# Interface mutations in a nanobody designed against ribosomal protein eS6

The target is the small ribosomal subunit protein eS6 from the Asgard group.

Target sequence: MSQALEFKLNIGDKKGKAYVKIVKEEQANALIGYKIGQTVQGSLIGLEDWTFIITGGSDRSGFPMRKSVDGPGRKKHLLRGGVGYHPPRKGRRARKSVRGNTISEAIYQINLKVEKEGKKPLEELIGETSS

Starting nanobody, numbered sequentially rather than by an antibody scheme: QVQLVESGGGLVQAGGSLRLSCVVSGSDFSDDTYGWYRQAPGKQRELVAAINPRDYTFYVDSVKGRFTISKDNAKKTVYLQMNSLKPEDTADYFCNLLNPPAGEPEVWGQGTQVTVSS

Here is the predicted structure of the unmutated complex.
């Protein structure tokens, strides 16, 4: 059974200009399994000759992805004790969750930066993304 | 270090079929996204098809419905079944990872030549 998967790609170019591209179905499915820090071939998302680096993202509940957390799942992160500070346990629940570094169906936004520029400007290519 | 060995290329008439194979070693295989690329003379290498760890596939428009990518985790092998071949499919075909960490050197195999005669 195929599902209608969709991601919002936030793309930053080397000049600081931002672009938004929505990818669906095949293009979105092709991004499943990618991790923060990995290279993405632009052909997968309709941006021929360009390459990008995944810098982050957020899941559908708004939790940010973290490079240091392996896997696609959400994990509890004890902010009070999670940053090298070790207070006594007080029986408090973990108050914050973070999303792992791996893209899954739970992701809403993916942040990309340009690694290698392609032949056509992004503005032209993104205008062709009705598929 | 990942090593990739492509095979299965050859000369075929238009309308014919070929099955390319890519044996991968030096990795766990099942956790990576693999793809087939092709490079025609005088052109840049371009992605043709990809398959990820959940068996989701991607195809460029020019090969949709004609090419099928698949893999066999036990054999650590990626396949490309090419049907209804056209002269414009003539190229060297290469497999590789699509999800390498940024900044690492690229590793490529020798490729396998596909020539489609009219």

All structures and binding outcomes described here are computed, not measured.

## 1. L98M

L98M yields a binder predicted to grip the target more firmly than the starting design. In CDR3, Leu98 touches the target's Leu44 and makes a backbone hydrogen bond to Tyr34. Met98 lacks that bond but reaches both Leu44 and Gln41, plausibly through its longer, flexible side chain. The binder's Thr33, Tyr56 and Phe58 also gain contacts with the target's Tyr34, Glu105 and Glu26, respectively. This mutant becomes the reference.

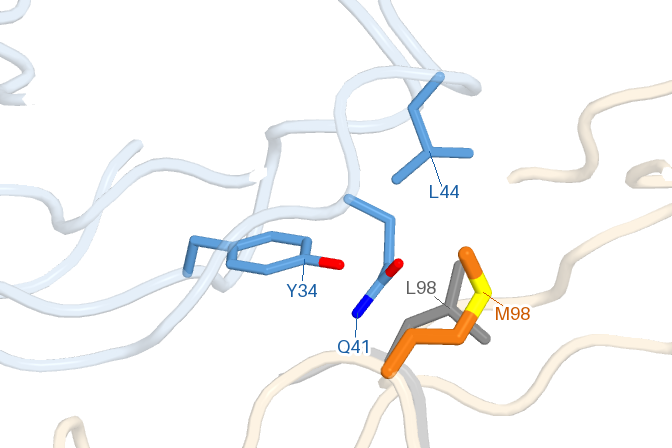
L98M near the target's Tyr34, Gln41 and Leu44, with the old side chain gray, the new one orange and target residues blue. In every panel, a dashed line is a polar contact in that particular model; the text goes by what most predictions agree on, which may be fewer bonds.

## 2. A102M

Carrying A102M, the binder forms a predicted interaction far weaker than that of the reference. Alanine and methionine at this CDR3 position both pair backbone to backbone with the target's Gly37 and touch Ile53. The contacts do not explain the loss, although space beside these target strands may be limited.

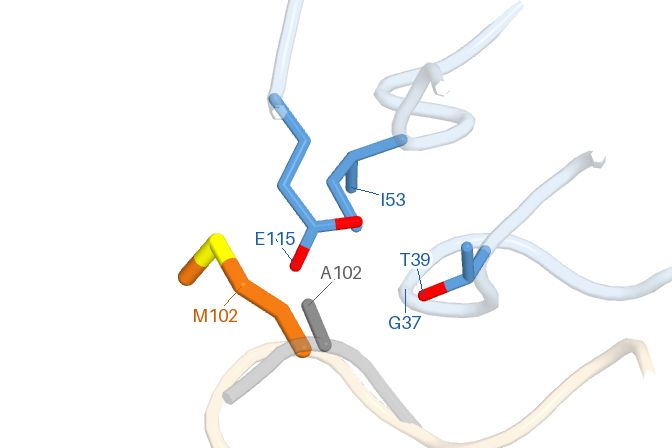
A102M beside the target's Gly37, Thr39, Ile53 and Glu115.

## 3. F58E

F58E seems to diminish predicted affinity sharply. Phe58, in CDR2, rests against the target's Glu26, Ala30 and Leu44, whereas the mutant cannot be placed reliably on the target. Glutamate probably suits this site poorly because it replaces a nonpolar surface and brings negative charge close to Glu26.

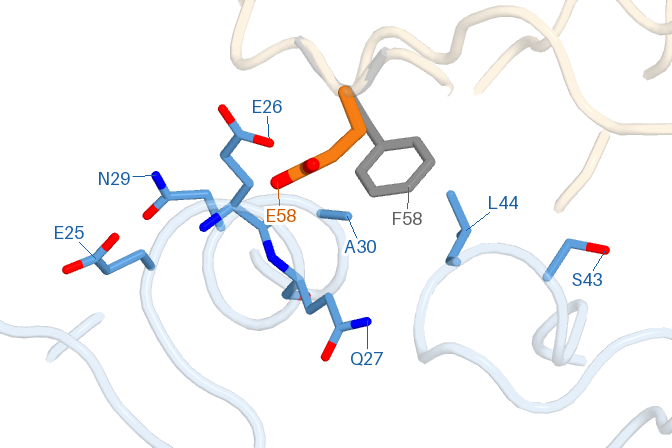
F58E overlaid on the reference pose, near the target's Glu26, Ala30 and Leu44.

## 4. N99K

N99K gives a binder expected to hold the target much less firmly than the reference. Asn99, in CDR3, lies against the target's Tyr34 and Gln38 and hydrogen-bonds to the latter. With lysine, the binding arrangement is uncertain. A long, charged side chain may be unable to replace the compact amide.

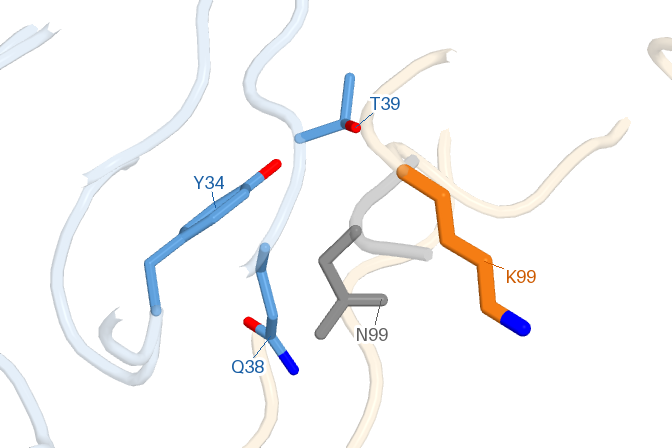
N99K overlaid on the reference pose, near the target's Tyr34, Gln38 and Thr39.

## 5. M98S

With M98S, the modelled interaction is weaker than that of the reference. Ser98 makes a backbone hydrogen bond to the target's Gln41 but gives up methionine's packing against Gln41 and Leu44, and the binder's Leu47 also leaves Leu44. New polar contacts from the binder's Asp31 and Thr33 apparently do not compensate, suggesting that position 98 needs nonpolar bulk.

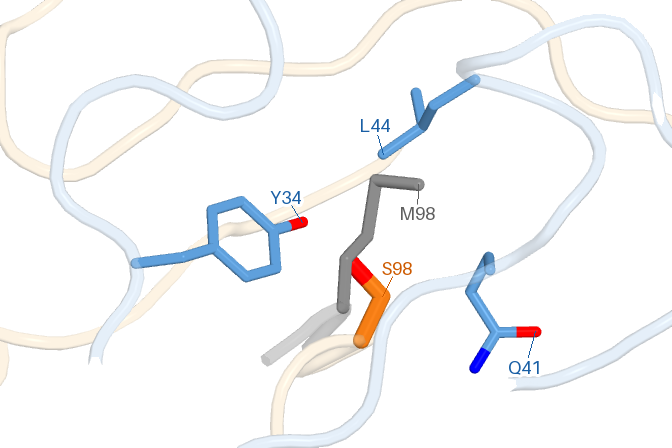
M98S beside the target's Tyr34, Gln41 and Leu44.

## 6. N99T

N99T appears to reduce computed affinity greatly. Thr99 still touches the target's Tyr34 and Gln38, but the hydrogen bond to Gln38 disappears. Being small and polar is thus not enough, and the reach and geometry of the asparagine amide probably matter.

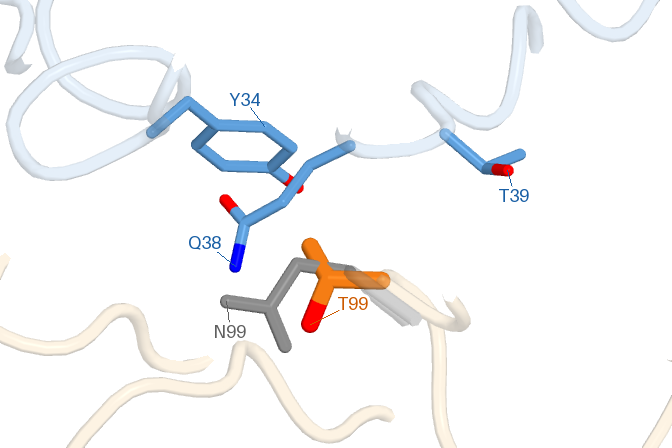
N99T beside the target's Tyr34, Gln38 and Thr39.

## 7. N52K

N52K produces a binder predicted to grip far less firmly than the reference. Asn52, in CDR2, hydrogen-bonds to the target backbone at Asn29 and Ile32, while the mutant has no dependable modelled pose. Lysine is likely too long for a site so close to the target's main chain.

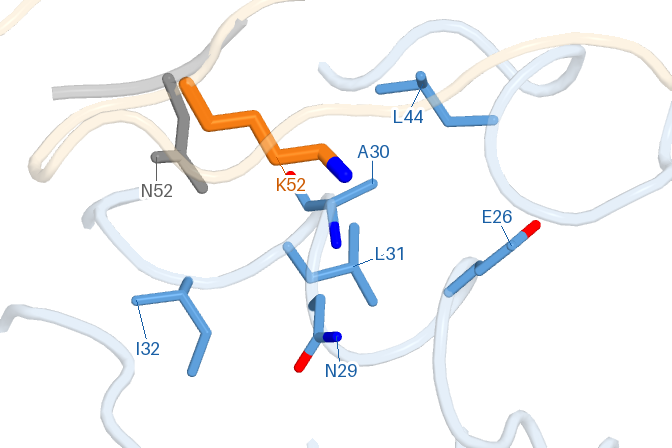
N52K overlaid on the reference pose, near the target's Asn29, Ala30 and Ile32.

## 8. P53Y

Carrying P53Y, the binder is expected to interact much more weakly than the reference. Pro53, in CDR2, only grazes the target's Ile32, and tyrosine lies against both Ile32 and Gly33. Elsewhere, however, the binder's Leu47 and Met98 lose contact with the target's Ser43 and Gln41, and Asn99 loses its bond to Gln38. The large ring may shift the whole binder, or proline may be needed to shape the loop.

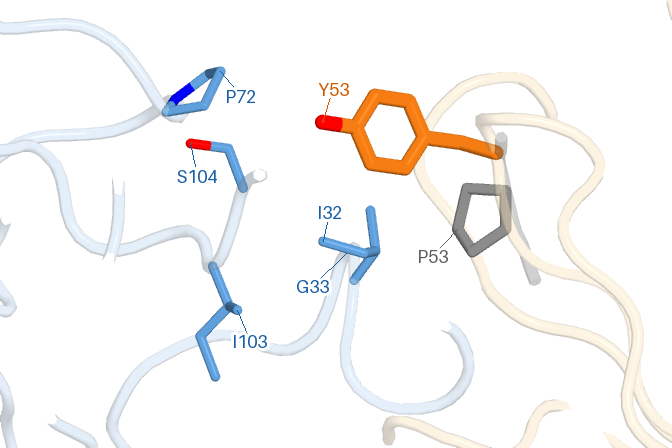
P53Y near the target's Ile32, Gly33, Pro72, Ile103 and Ser104.

## 9. Y56V

Y56V seems to lower predicted affinity substantially. Tyr56, in CDR2, covers the target's Asn29 and Ile32 and hydrogen-bonds to Glu105. Valine retains only the Asn29 contact, and the binder's Asn52 loses its bond to that residue's backbone. A short aliphatic side chain presumably cannot span this surface.

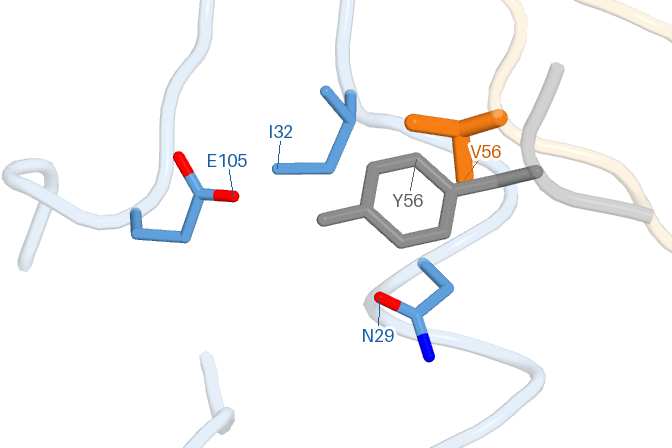
Y56V beside the target's Asn29, Ile32 and Glu105.

## 10. N52V

N52V yields a binder with a looser predicted grip than the reference. Valine touches the target's Ala30, but its side chain cannot reproduce asparagine's hydrogen bonds to the Asn29 and Ile32 backbone. The binder's Thr33, Leu47 and Tyr56 also lose contacts. Together with N52K, this suggests that the site prefers a side chain that is both compact and polar.

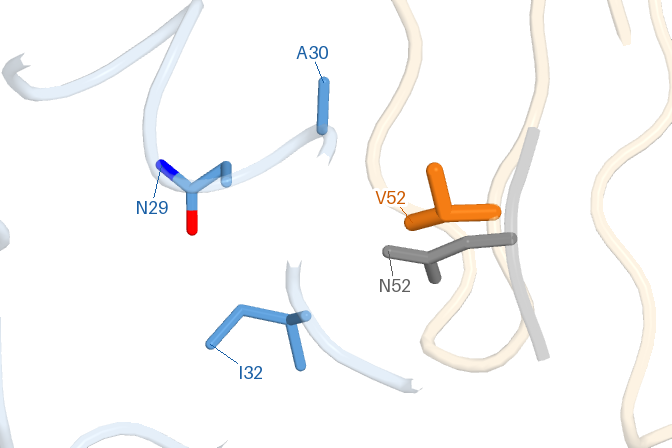
N52V beside the target's Asn29, Ala30 and Ile32.

## 11. Y56W

With Y56W, the computed interaction falls below that of the reference. Tryptophan keeps the contact with the target's Asn29 but loses those with Ile32 and Glu105, and the binder's Phe58 leaves Glu26. Since both smaller and larger replacements do worse, tyrosine's particular shape and hydroxyl probably suit this site.

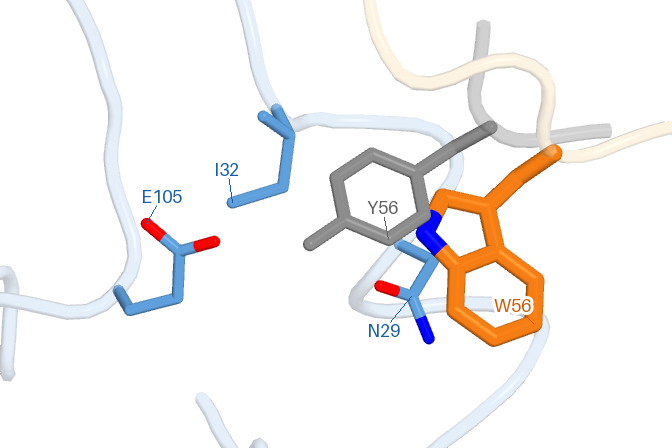
Y56W beside the target's Asn29, Ile32 and Glu105.

## 12. F58L

F58L seems to enhance predicted affinity. Leucine keeps phenylalanine's contacts with the target's Glu26 and Ala30 and exchanges Leu44 for Gln27, while the binder's framework Tyr37 gains a hydrogen bond to the target's Ser43. Unlike glutamate, leucine preserves the nonpolar character, and its smaller size may let it sit better against the helix. The L98M/F58L mutant becomes the reference.

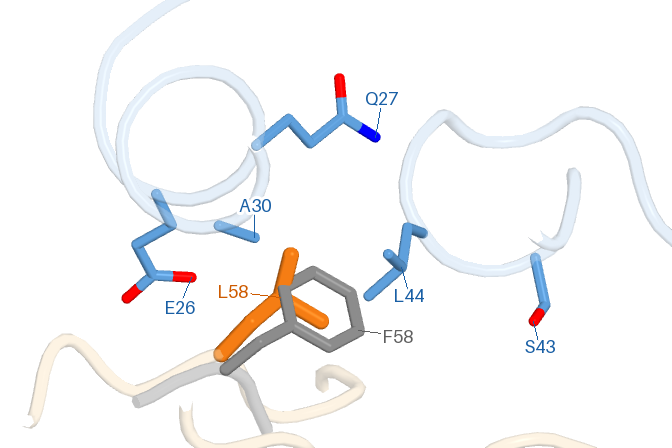
F58L among the target's Glu26, Gln27, Ala30, Ser43 and Leu44.

## 13. Y59W

Y59W gives a binder predicted to hold the target less firmly than the reference. Both aromatic residues at this CDR2 position make only glancing contact with the target's Glu26, so the contacts leave the decline unexplained.

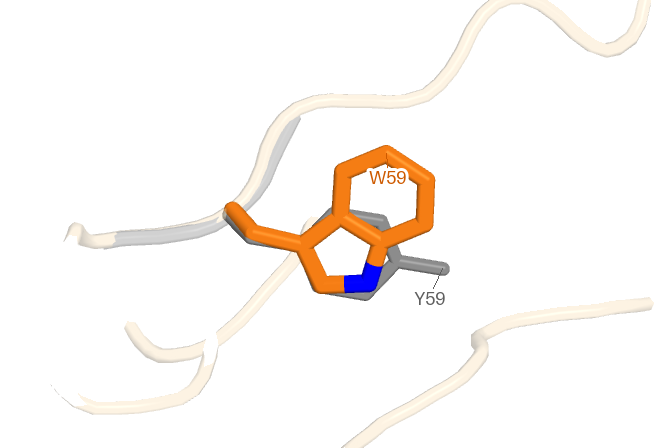
Y59W, with no target residue close enough to be drawn.

## 14. T33A

Carrying T33A, the binder forms a stronger predicted interaction than the reference. Like threonine, alanine at this CDR1 position touches the target's Tyr34. The binder's Asp31 gains a salt bridge with the target's Lys35, Asn52 a hydrogen bond to the Ala30 backbone, and Pro53 a contact with Gly33, although Met98 loses a backbone bond it makes to Tyr34 in the reference. The smaller side chain may let CDR1 and CDR2 settle closer. L98M/F58L/T33A becomes the reference.

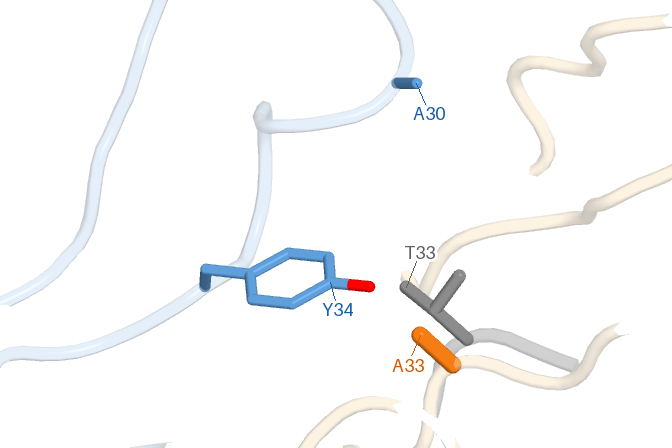
T33A beside the target's Ala30 and Tyr34.

## 15. R54T

R54T appears to leave predicted affinity essentially intact, and the reference is retained. Arg54, in CDR2, lies against the target's Ile32 and forms a salt bridge with Glu105, whereas threonine merely brushes Ile32 and Gly33. The binder's Tyr56 moves from Ile32 and Glu105 to Glu26, Asn52 loses its Ala30 bond, and Pro53 reaches Tyr34. The new contacts may offset the losses, which cautions against explaining the Tyr56 mutants by lost contacts alone.

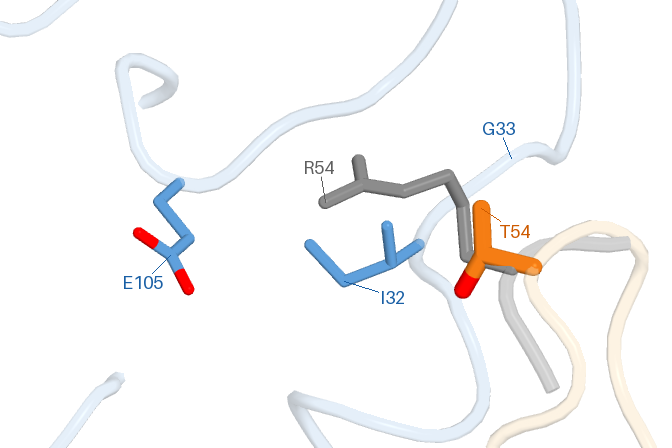
R54T near the target's Ile32, Gly33 and Glu105.

## 16. R54H

R54H yields a binder expected to grip about as firmly as the reference, which again stays in place. Histidine keeps the contact with the target's Ile32 but not the salt bridge to Glu105. As with threonine, the charge pair seems dispensable, perhaps because water competes well for both partners.

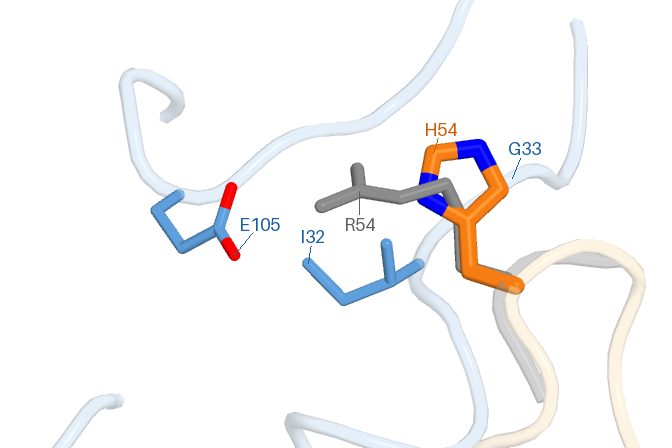
R54H near the target's Ile32, Gly33 and Glu105.

## 17. A33P

With A33P, the modelled interaction is weaker than that of the reference. Proline still touches the target's Tyr34, but the contacts that the binder's Asp31, Asn52 and Pro53 gained with T33A disappear. Its ring may obstruct the close approach that alanine allows, or constrain the CDR1 backbone.

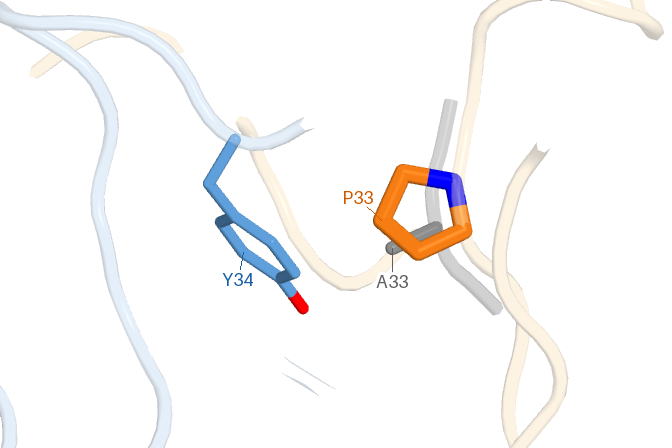
A33P beside the target's Tyr34.

## 18. N99Y

N99Y seems to diminish predicted affinity severely. Whereas asparagine fits against the target's Tyr34 and Gln38 and bonds to Gln38, the tyrosine mutant cannot be positioned with confidence. The ring is probably too bulky, and the results for lysine and threonine likewise point to a specific need for the amide.

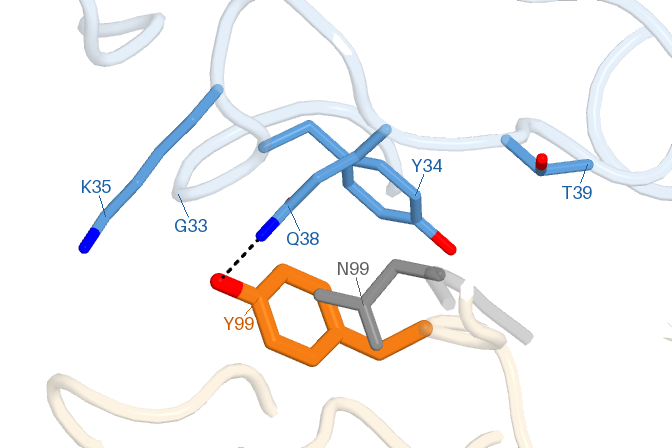
N99Y overlaid on the reference pose, near the target's Tyr34, Lys35, Gln38 and Thr39.

## The final design and the preferences of the target

The best design carries T33A/F58L/L98M. Its interface is modelled with confidence, and it is predicted to bind far better than the starting nanobody.

Final sequence: QVQLVESGGGLVQAGGSLRLSCVVSGSDFSDDAYGWYRQAPGKQRELVAAINPRDYTLYVDSVKGRFTISKDNAKKTVYLQMNSLKPEDTADYFCNLMNPPAGEPEVWGQGTQVTVSS

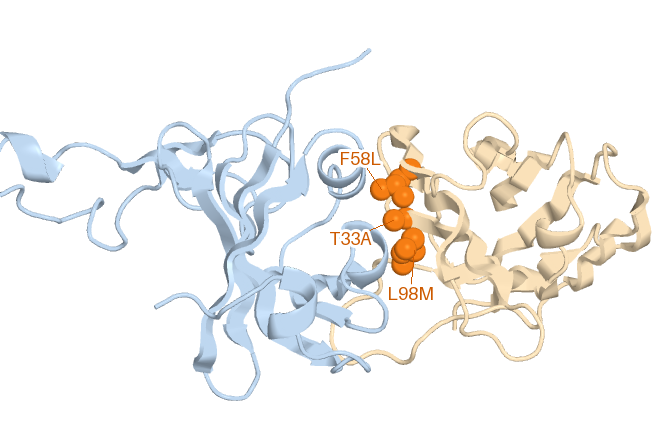
The final complex, with the target pale blue, the binder pale orange and the side chains that differ from the start as orange spheres.

The predictions favor a binder that closely follows the target surface from Glu26 to Leu44. Its polar anchors are compact amides: Asn52 against the target backbone at Asn29, Ala30 and Ile32, and Asn99 against Gln38. Tyr56 spans the target's Asn29, Ile32 and Glu105, while the binder's Pro100 and Ala102 pair through their backbones with the target's Thr39 and Gly37.

Around these anchors, the models prefer nonpolar side chains of well-matched size: methionine at binder position 98 for the target's Gln41 and Leu44, leucine at 58 for the Glu26 to Ala30 helix, and alanine at 33 beside Tyr34. Position 54 tolerates threonine or histidine in place of arginine.

The predictions disfavor replacing Asn52, Tyr56 or Asn99, adding bulk at binder positions 53, 59 or 102, shortening 98 to serine, and placing proline at 33 or a negative charge at 58.